The target is a FeoA domain protein from Thermoplasmata.

Target sequence: MQSTTAASADRGIPISLAKAGECGTVVRITGDAGTRKFLTDLGFTVGAQVQAVTDVKGSKILAVRGSRIAVDSRMASKIYFRPE

Starting minibinder sequence: PEEEIKTFLKSSKILKKLYIIFLEALKEGENKEEILEALENTIEKYKKRVKESKNEKLRKKMIKALDRMLEFIEKEEKKAEQ

A model of the two together, with the target as the first chain:
């Protein structure tokens, strides 16, 4: 029996797929350099704790670094987190 | 006041998305306060990035539009706190 599920968990999942209330740690930011810088400026850095608070018409409200931040679905798909 | 925001929104995709989220927050019940707080925080961080722009006229126009959005959000936050 292979641990293929464990390998997927190590890469994380896009936070766009997170359920409301789900917490985790940012493991990867993707996208072009401008996008990655913008997400980093918002507080999404590797190792940051993040919580999916709620969804709004395909956008997400995320809690990170003590603040709630709104990101659209495209940006949320570029933030990978490991659920706790 | 809405016309100023709408005119400015023609030139910025990110501001359009924030405004759409704001309009959806006006329909929300129990999530309204959380959504408005997130919008305020996001706009403030975007303002900080805009202040780094070297184009003074564009920077001033952007800041003015963002401040108008914050005024609307703060007004709604006062209602939500009751």
């Amino acid at each position: 029996m292979q641990s293929t599920t464990a390998a997927s968990a190590d890469r994380g999942i896009p936070i766009s797929l997170a359920k409301a209330g789900e917490c985790g740690t940012v493991v990867r930011i993707t996208g072009d350099a401008g996008t990655r810088k913008f997400l980093t400026d918002l507080g999404f850095t590797v190792g940051a704790q993040v919580q999916a608070v709620t969804d709004v018409k395909g956008s997400k409200i995320l809690a990170v670094r003590g603040s709630r931040i709104a990101v659209d679905s495209r940006m949320a798909s570029k933030i990978y987190f490991r659920p706790e | 006041p809405e016309e100023e925001i709408k005119t400015f929104l023609k030139s910025s995709k990110i501001l359009k998305k924030l405004y759409i989220i704001f309009l959806e927050a006006l329909k929300e019940g129990e999530n309204k306060e959380e959504i408005l707080e997130a919008l305020e925080n996001t706009i403030e961080k975007y303002k900080k990035r805009v202040k780094e722009s070297k184009n003074e006229k564009l920077r001033k126009k952007m800041i003015k539009a963002l401040d108008r959005m914050l005024e609307f959000i703060e007004k709604e936050e006062k209602k939500a706190e009751q």

None of these binders has been made or tested, so every structure and binding effect described here is a computed prediction.

## Trial 1: Positions 17 and 37

What happens when the starting binder takes the replacements K17R and E37P?

Prediction: Computed binding goes up sharply, and both replacements are carried forward. In the binder's first helix, Lys17 forms a salt bridge with target Asp72, whereas Arg17 only sits near the similarly charged target Arg74. In the second helix, Pro37 gives up Glu37's salt bridge and just grazes target Arg68.

These local losses do not explain the gain. Elsewhere, binder Thr7, Lys10 and Ile14 now reach target Lys37, Asp32 and Phe38, respectively, while binder Ile21 and Glu24 lose contacts. The first helix may be settling into a better position.

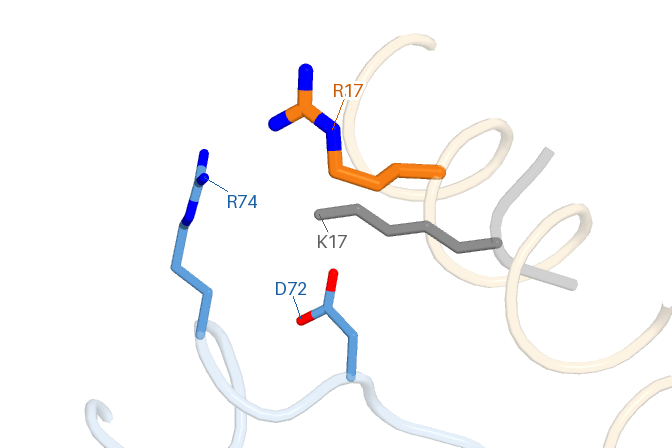
K17R is shown near target Asp72 and Arg74, with the old side chain gray, the new one orange and the target's residues blue. Throughout, dashed lines are the polar contacts of just the one model drawn; only those that persist from model to model count as bonds in the text.

## Trial 2: Positions 17 and 22

How do R17G and F22H, both in the first helix, affect the best design so far?

Prediction: The modelled interaction gets much weaker, and the pair is dropped. Gly17 has no lasting contact with the target. Binder Phe22 lies against target Val56, Ser59, Ile61, Ala70 and Val71, but His22 keeps only Ala70 and a hydrogen bond to Ser59. A smaller, more polar ring probably covers this largely nonpolar patch poorly, though glycine could also loosen the helix.

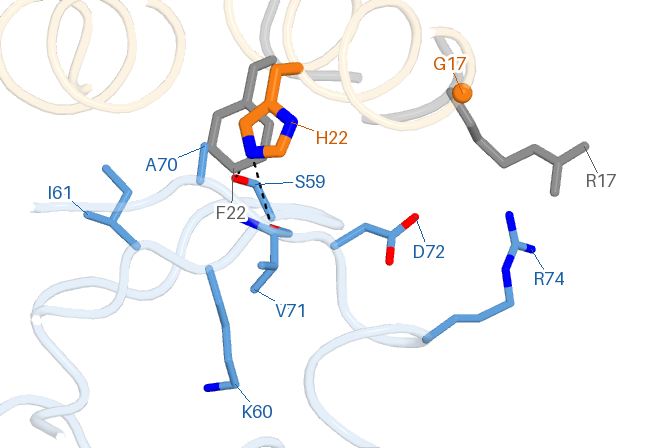
F22H and R17G are shown with target Ser59, Ile61, Ala70, Val71 and Arg74.

## Trial 3: Positions 11 and 28

What follows from placing two aspartates in the first helix, with S11D and E28D?

Prediction: Computed binding goes down, so neither is kept. Asp28 preserves Glu28's salt bridge with target Lys57, and Asp11 touches target Phe38 as Ser11 does. However, binder Thr7 loses target Lys37, and binder Leu15 loses Phe38. A negative charge beside that nonpolar ring may be the problem, although the two effects cannot be separated.

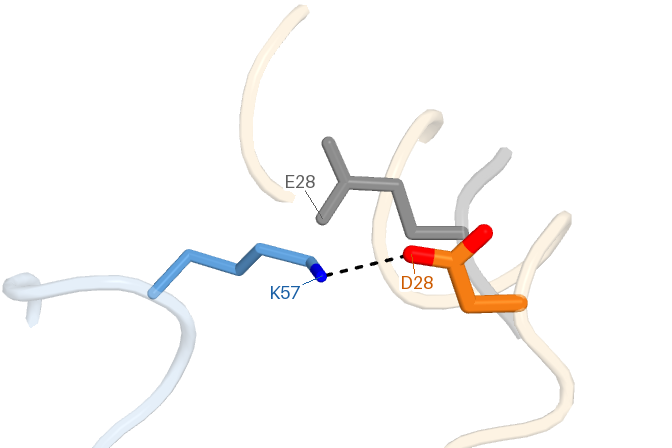
E28D is shown beside target Lys57.

## Trial 4: Positions 15 and 28

Do L15I and E28P change the interaction?

Prediction: Computed binding stays about level, and the best design so far stands. Ile15 lacks Leu15's contact with target Phe38, and Pro28 abandons the salt bridge to target Lys57. Other first-helix contacts shift, with binder Ile21 reaching target Ala70 and Val71 while binder Lys10 parts from target Asp32. The bridge at position 28 seems dispensable, unless new contacts mask its loss.

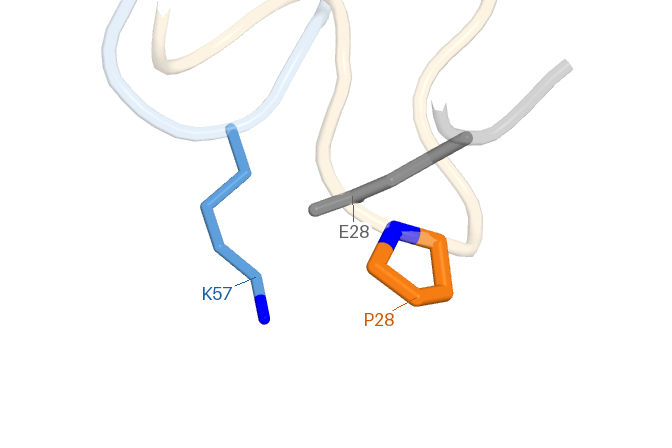
E28P is shown beside target Lys57.

## Trial 5: Positions 18 and 21

What if two nonpolar residues in the first helix turn polar, through L18Q and I21K?

Prediction: The modelled interaction gets stronger, and this becomes the best design so far. Binder Leu18 touches only target Phe38. Gln18 keeps that contact, reaches target Val71 and Asp72, and hydrogen-bonds to the backbone of target Ala70 and Asp72. Where Ile21 merely brushes target Ser59 and Asp72, Lys21 forms a salt bridge with Asp72.

Glutamine's amide can pair with exposed backbone groups, which leucine's side chain cannot do, and lysine complements the acid. Either replacement, or both, could account for the gain.

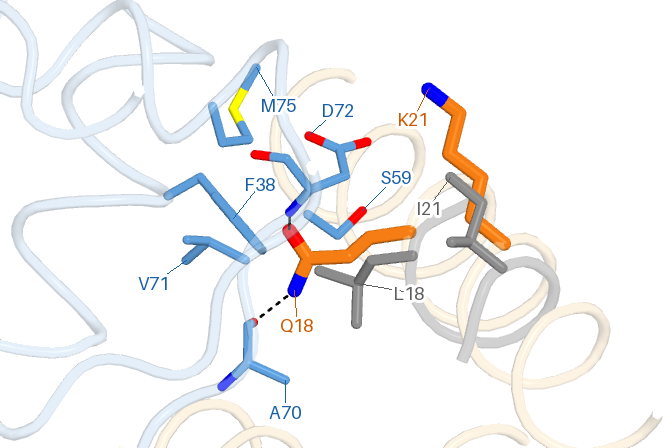
L18Q and I21K are shown with target Phe38, Ser59, Ala70, Val71 and Asp72.

## Trial 6: Positions 12 and 25

How does the binder respond to larger side chains in its first helix, from S12F and A25L?

Prediction: Computed binding rises, and both replacements are carried forward. Neither Ser12 nor Phe12 holds a contact with the target. Ala25 hardly reaches target Val56, while the longer Leu25 rests against both Val56 and Lys57. Filling that space is a plausible source of the gain, but binder Phe8 also picks up target Lys37, and an indirect effect of Phe12 remains possible.

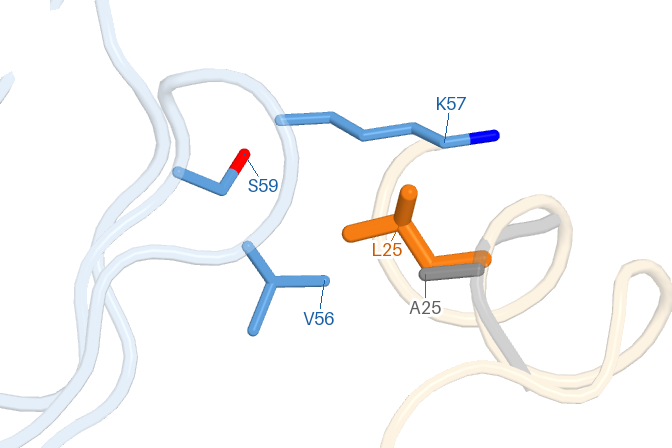
A25L is shown with target Val56, Lys57 and Ser59.

## Trial 7: Positions 8 and 30

What comes of F8Q in the first helix and E30W in the loop between the helices?

Prediction: The modelled interaction is essentially unchanged, and the pair is not adopted. Gln8 touches target Lys37 just as Phe8 does. Trp30 stays against target Val56 and Lys57 but cannot form Glu30's salt bridge, and binder Ile35 slips off Val56. These sites appear to accept quite different side chains.

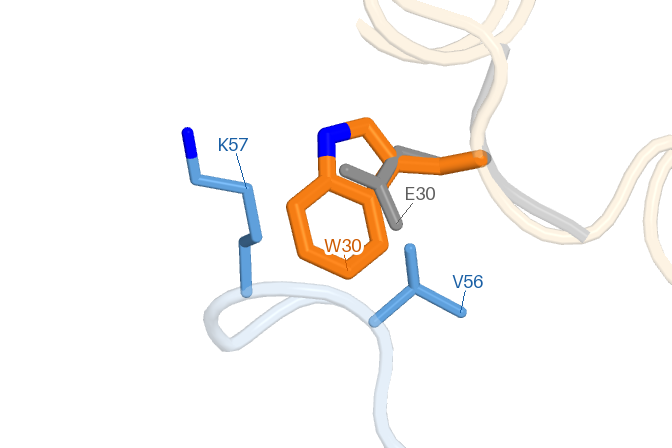
E30W is shown with target Val56 and Lys57.

## Trial 8: Positions 31 and 45

What do two valines, N31V in the loop and K45V in the second helix, do?

Prediction: Computed binding holds roughly steady, so both are set aside. Val31 retains Asn31's contact with target Val56. Val45 touches target Leu42, as Lys45 does, and adds target Ile69, a suitably nonpolar partner. Meanwhile, binder Gln18 trades its backbone bond to target Ala70 for a bond to the target's Asp72 side chain, and binder Ile35 leaves Val56. Gains and losses may cancel.

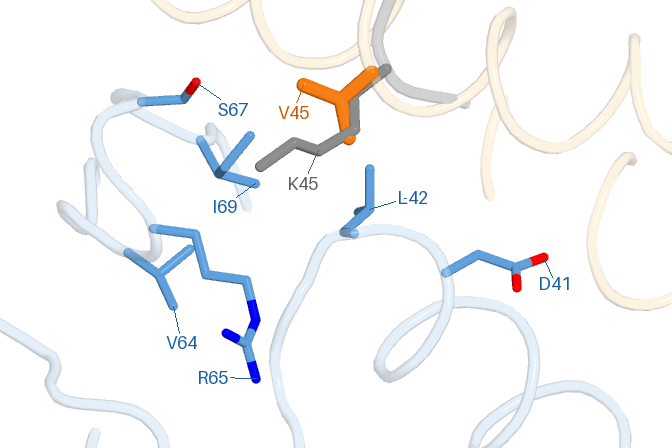
K45V is shown with target Leu42, Val64 and Ile69.

## Trial 9: Positions 30 and 45

How does the design fare with E30P and K45R?

Prediction: There is no clear change in the modelled interaction, and neither replacement stays. Pro30 loses the loop residue's contacts with target Val56 and Lys57, including the salt bridge. Arg45 hydrogen-bonds to target Ser67 and to the backbone of target Leu42, Val64 and Arg65, and it also touches target Ile69. Arginine is well suited to such a network, but its bonds may only offset the loop's losses or the cost of displacing water.

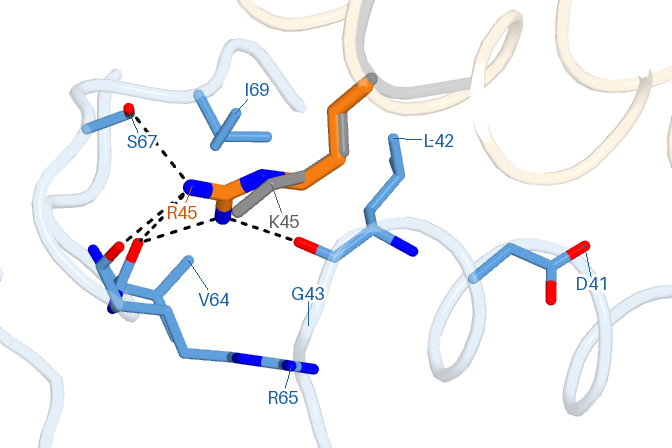
K45R is shown with target Leu42, Val64, Arg65, Ser67 and Ile69.

## Trial 10: Positions 18 and 25

What is the effect of adding rings to the first helix with Q18H and L25Y?

Prediction: Computed binding is much as before, and the best design so far remains. His18 keeps the backbone hydrogen bond to target Asp72, loses the one to target Ala70 and reaches target Met75. Tyr25 covers target Val56 and Lys57 like Leu25 and adds a hydrogen bond to target Ser59. Each ring seems able to do much of its predecessor's job.

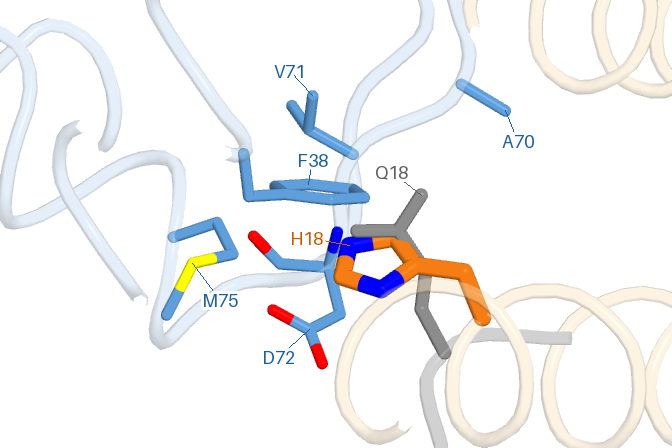
Q18H is shown with target Phe38, Ala70, Val71, Asp72 and Met75.

## Trial 11: Positions 46 and 49

Do Y46A and R49E, in the second helix, make a difference?

Prediction: The modelled interaction is about as strong as before, and the pair is left behind. Binder Tyr46 touches target Phe38, whereas Ala46 only skims target Leu42. Glu49 stays against target Asp41, as Arg49 does, but brings like charges together. Binder Ser11 gains a hydrogen bond to Phe38's backbone, which may compensate, or this end of the second helix may simply contribute little.

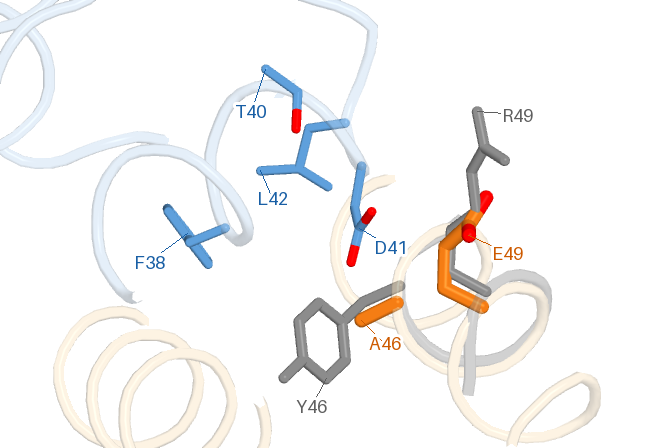
R49E and Y46A are shown with target Phe38, Asp41 and Leu42.

## Trial 12: Positions 10 and 25

What happens when K10R accompanies L25Y?

Prediction: Computed binding hardly moves, so neither is retained. Arg10 reproduces Lys10's salt bridge with target Asp32 and its contact with target Gly34, suggesting that either positive side chain serves. Tyr25 again bonds to target Ser59, while binder Glu30 loses target Val56. In both pairings, the tyrosine's added bond comes with no net benefit.

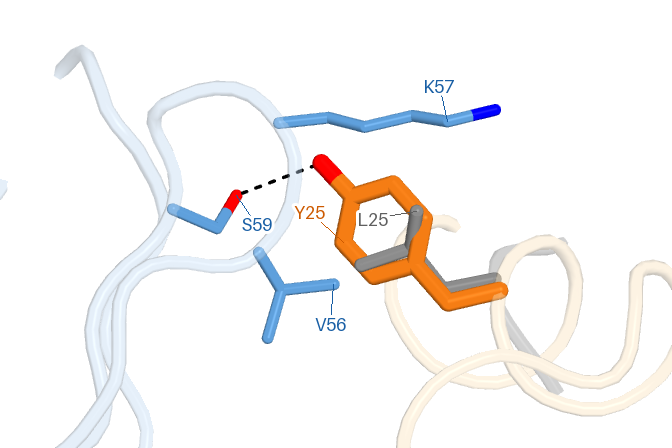
L25Y is shown with target Val56, Lys57 and Ser59.

## Trial 13: Positions 22 and 34

Where do F22Y and E34K, one in each helix, leave the design?

Prediction: The modelled interaction remains comparable, and the replacements are not carried forward. Tyr22 keeps Phe22's contacts with target Ser59, Ala70 and Val71, loses target Asp72, and hydrogen-bonds to the backbone of target Lys60 and Val71. Lys34 touches target Thr54 without Glu34's hydrogen bond. Tyrosine preserves the six-membered ring, which may be why it is tolerated here.

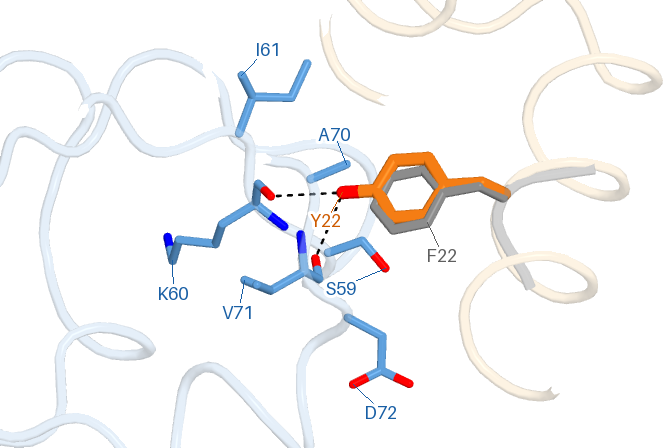
F22Y is shown with target Ser59, Lys60, Ala70, Val71 and Asp72.

## Trial 14: Positions 14 and 18

How do I14N and Q18K, a helical turn apart, affect binding?

Prediction: Computed binding falls steeply, and both are discarded. Binder Ile14 lies against target Thr35, Phe38 and Met75, while polar Asn14 loses Thr35 and probably suits the other two less well. Lys18 touches target Phe38, Ala70 and Val71 but makes neither of Gln18's backbone hydrogen bonds, leaving a charge among nonpolar groups. Binder Asn41 also loses its bond to the backbone of target Arg68. Either replacement could be responsible.

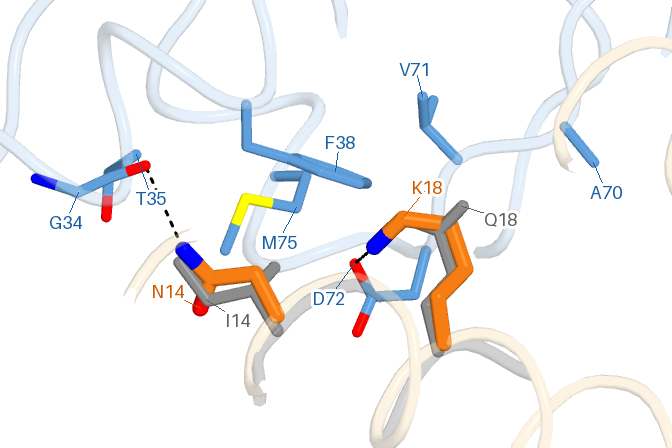
Q18K and I14N are shown with target Thr35, Phe38, Ala70, Val71, Asp72 and Met75.

## Trial 15: Positions 17 and 49

What does R17G do when paired with R49K?

Prediction: The modelled interaction shows little change, and the best design so far stays in place. Gly17 removes the positive charge near target Arg74 and makes no contact of its own. Lys49 rests against target Asp41 like Arg49. Glycine's tolerance here suggests that F22H drove the drop in trial 2, although the surrounding binder has since changed.

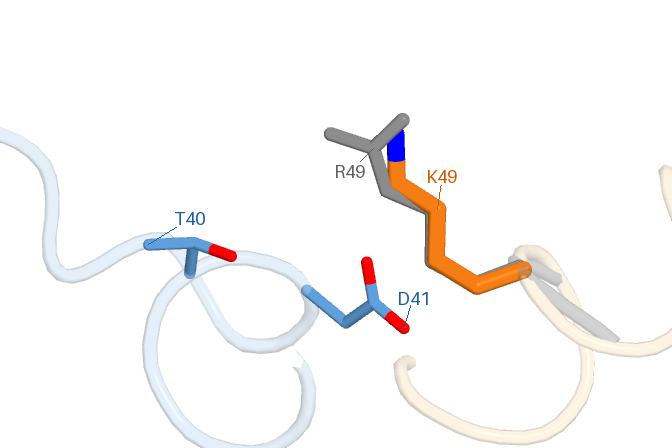
R49K is shown with target Thr40 and Asp41.

## Trial 16: Positions 42 and 45

What results from combining T42Y and K45V in the second helix?

Prediction: The modelled interaction becomes far weaker, and the pair is dropped. Binder Thr42 touches target Leu42 and Ile69 and hydrogen-bonds to the backbone of target Ala70. Tyr42 touches the same residues without that bond, while Val45 keeps Lys45's contact with target Leu42. Since K45V was tolerated in trial 8, tyrosine is the likelier cause. Its bulky ring probably cannot place a hydroxyl where the short threonine does.

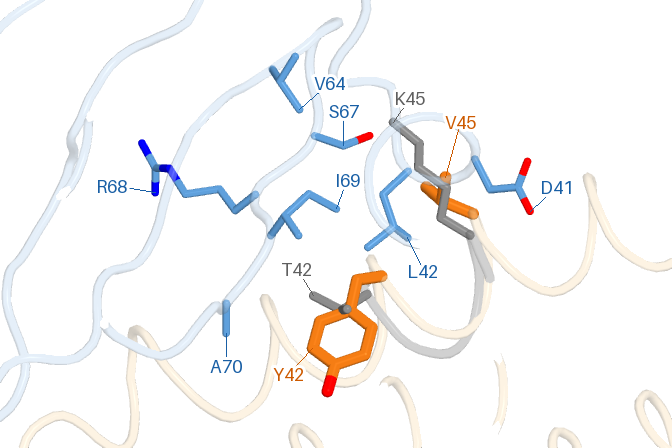
T42Y and K45V are shown with target Leu42, Ile69 and Ala70.

## Trial 17: Positions 6 and 22

How does the first helix take K6E and F22L?

Prediction: Computed binding goes down, so neither replacement is kept. Binder residue 6 stays clear of the target as either lysine or glutamate. Leu22 retains target Ala70 but loses Phe22's contacts with target Ser59, Val71 and Asp72. As with histidine, reduced coverage is the likely explanation, and nonpolar character alone does not seem to be enough.

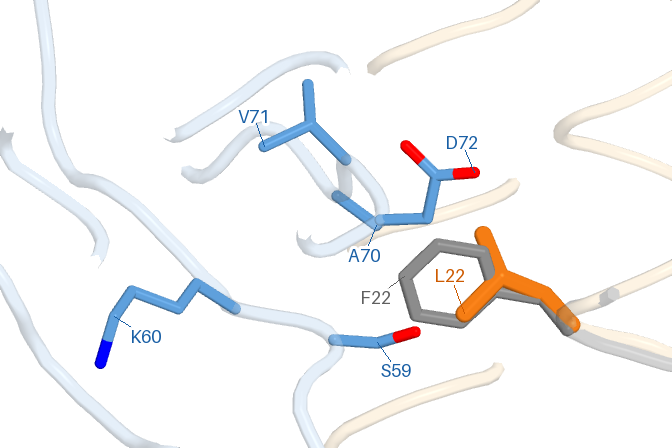
F22L is shown with target Ser59, Ala70, Val71 and Asp72.

## What this target wants

The best design overall comes from trial 6 and carries S12F, K17R, L18Q, I21K, A25L and E37P. Its computed binding is far above that of the starting binder, and its interface is modelled with confidence.

Final sequence: PEEEIKTFLKSFKILKRQYIKFLELLKEGENKEEILPALENTIEKYKKRVKESKNEKLRKKMIKALDRMLEFIEKEEKKAEQ

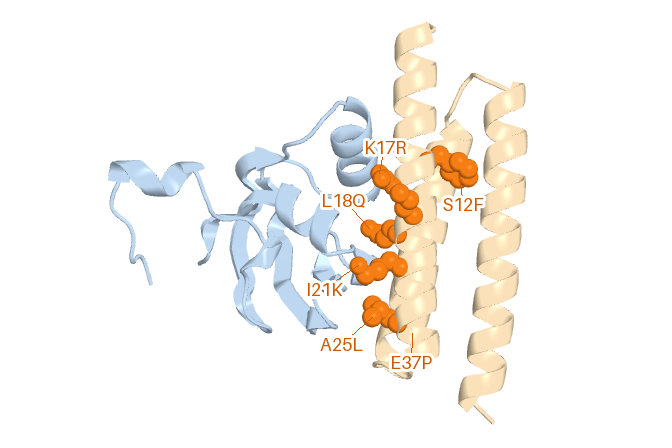
The whole final complex is shown with the target pale blue, the binder pale orange and the side chains that differ from the start as orange spheres.

Because replacements came in pairs, preferences at single positions are inferences. The predictions favor an interface built on binder positions 14, 18, 22 and 42. Position 14 suits a nonpolar side chain such as isoleucine, against target Phe38 and Met75. Position 18 suits glutamine or histidine, able to bond to the target backbone at Asp72. Position 22 suits phenylalanine or tyrosine, over target Ser59, Ala70 and Val71. Position 42 suits a compact hydrogen-bonding residue, threonine, facing the backbone of target Ala70.

Around these, the predictions favor leucine or tyrosine at binder position 25, against target Val56 and Lys57. Lysine at 21 belongs near target Asp72, although its salt bridge does not persist in the final model. Arg17 and Pro37 arrive together with a large predicted gain that their own contacts do not explain. Binder positions 8, 30, 31, 45, 46 and 49 appear tolerant, and extra hydrogen bonds do not reliably raise computed binding.

The predictions argue against histidine or leucine at binder position 22, a bulky ring at 42, asparagine at 14 together with lysine at 18 and, less firmly, aspartate at 11 beside target Phe38.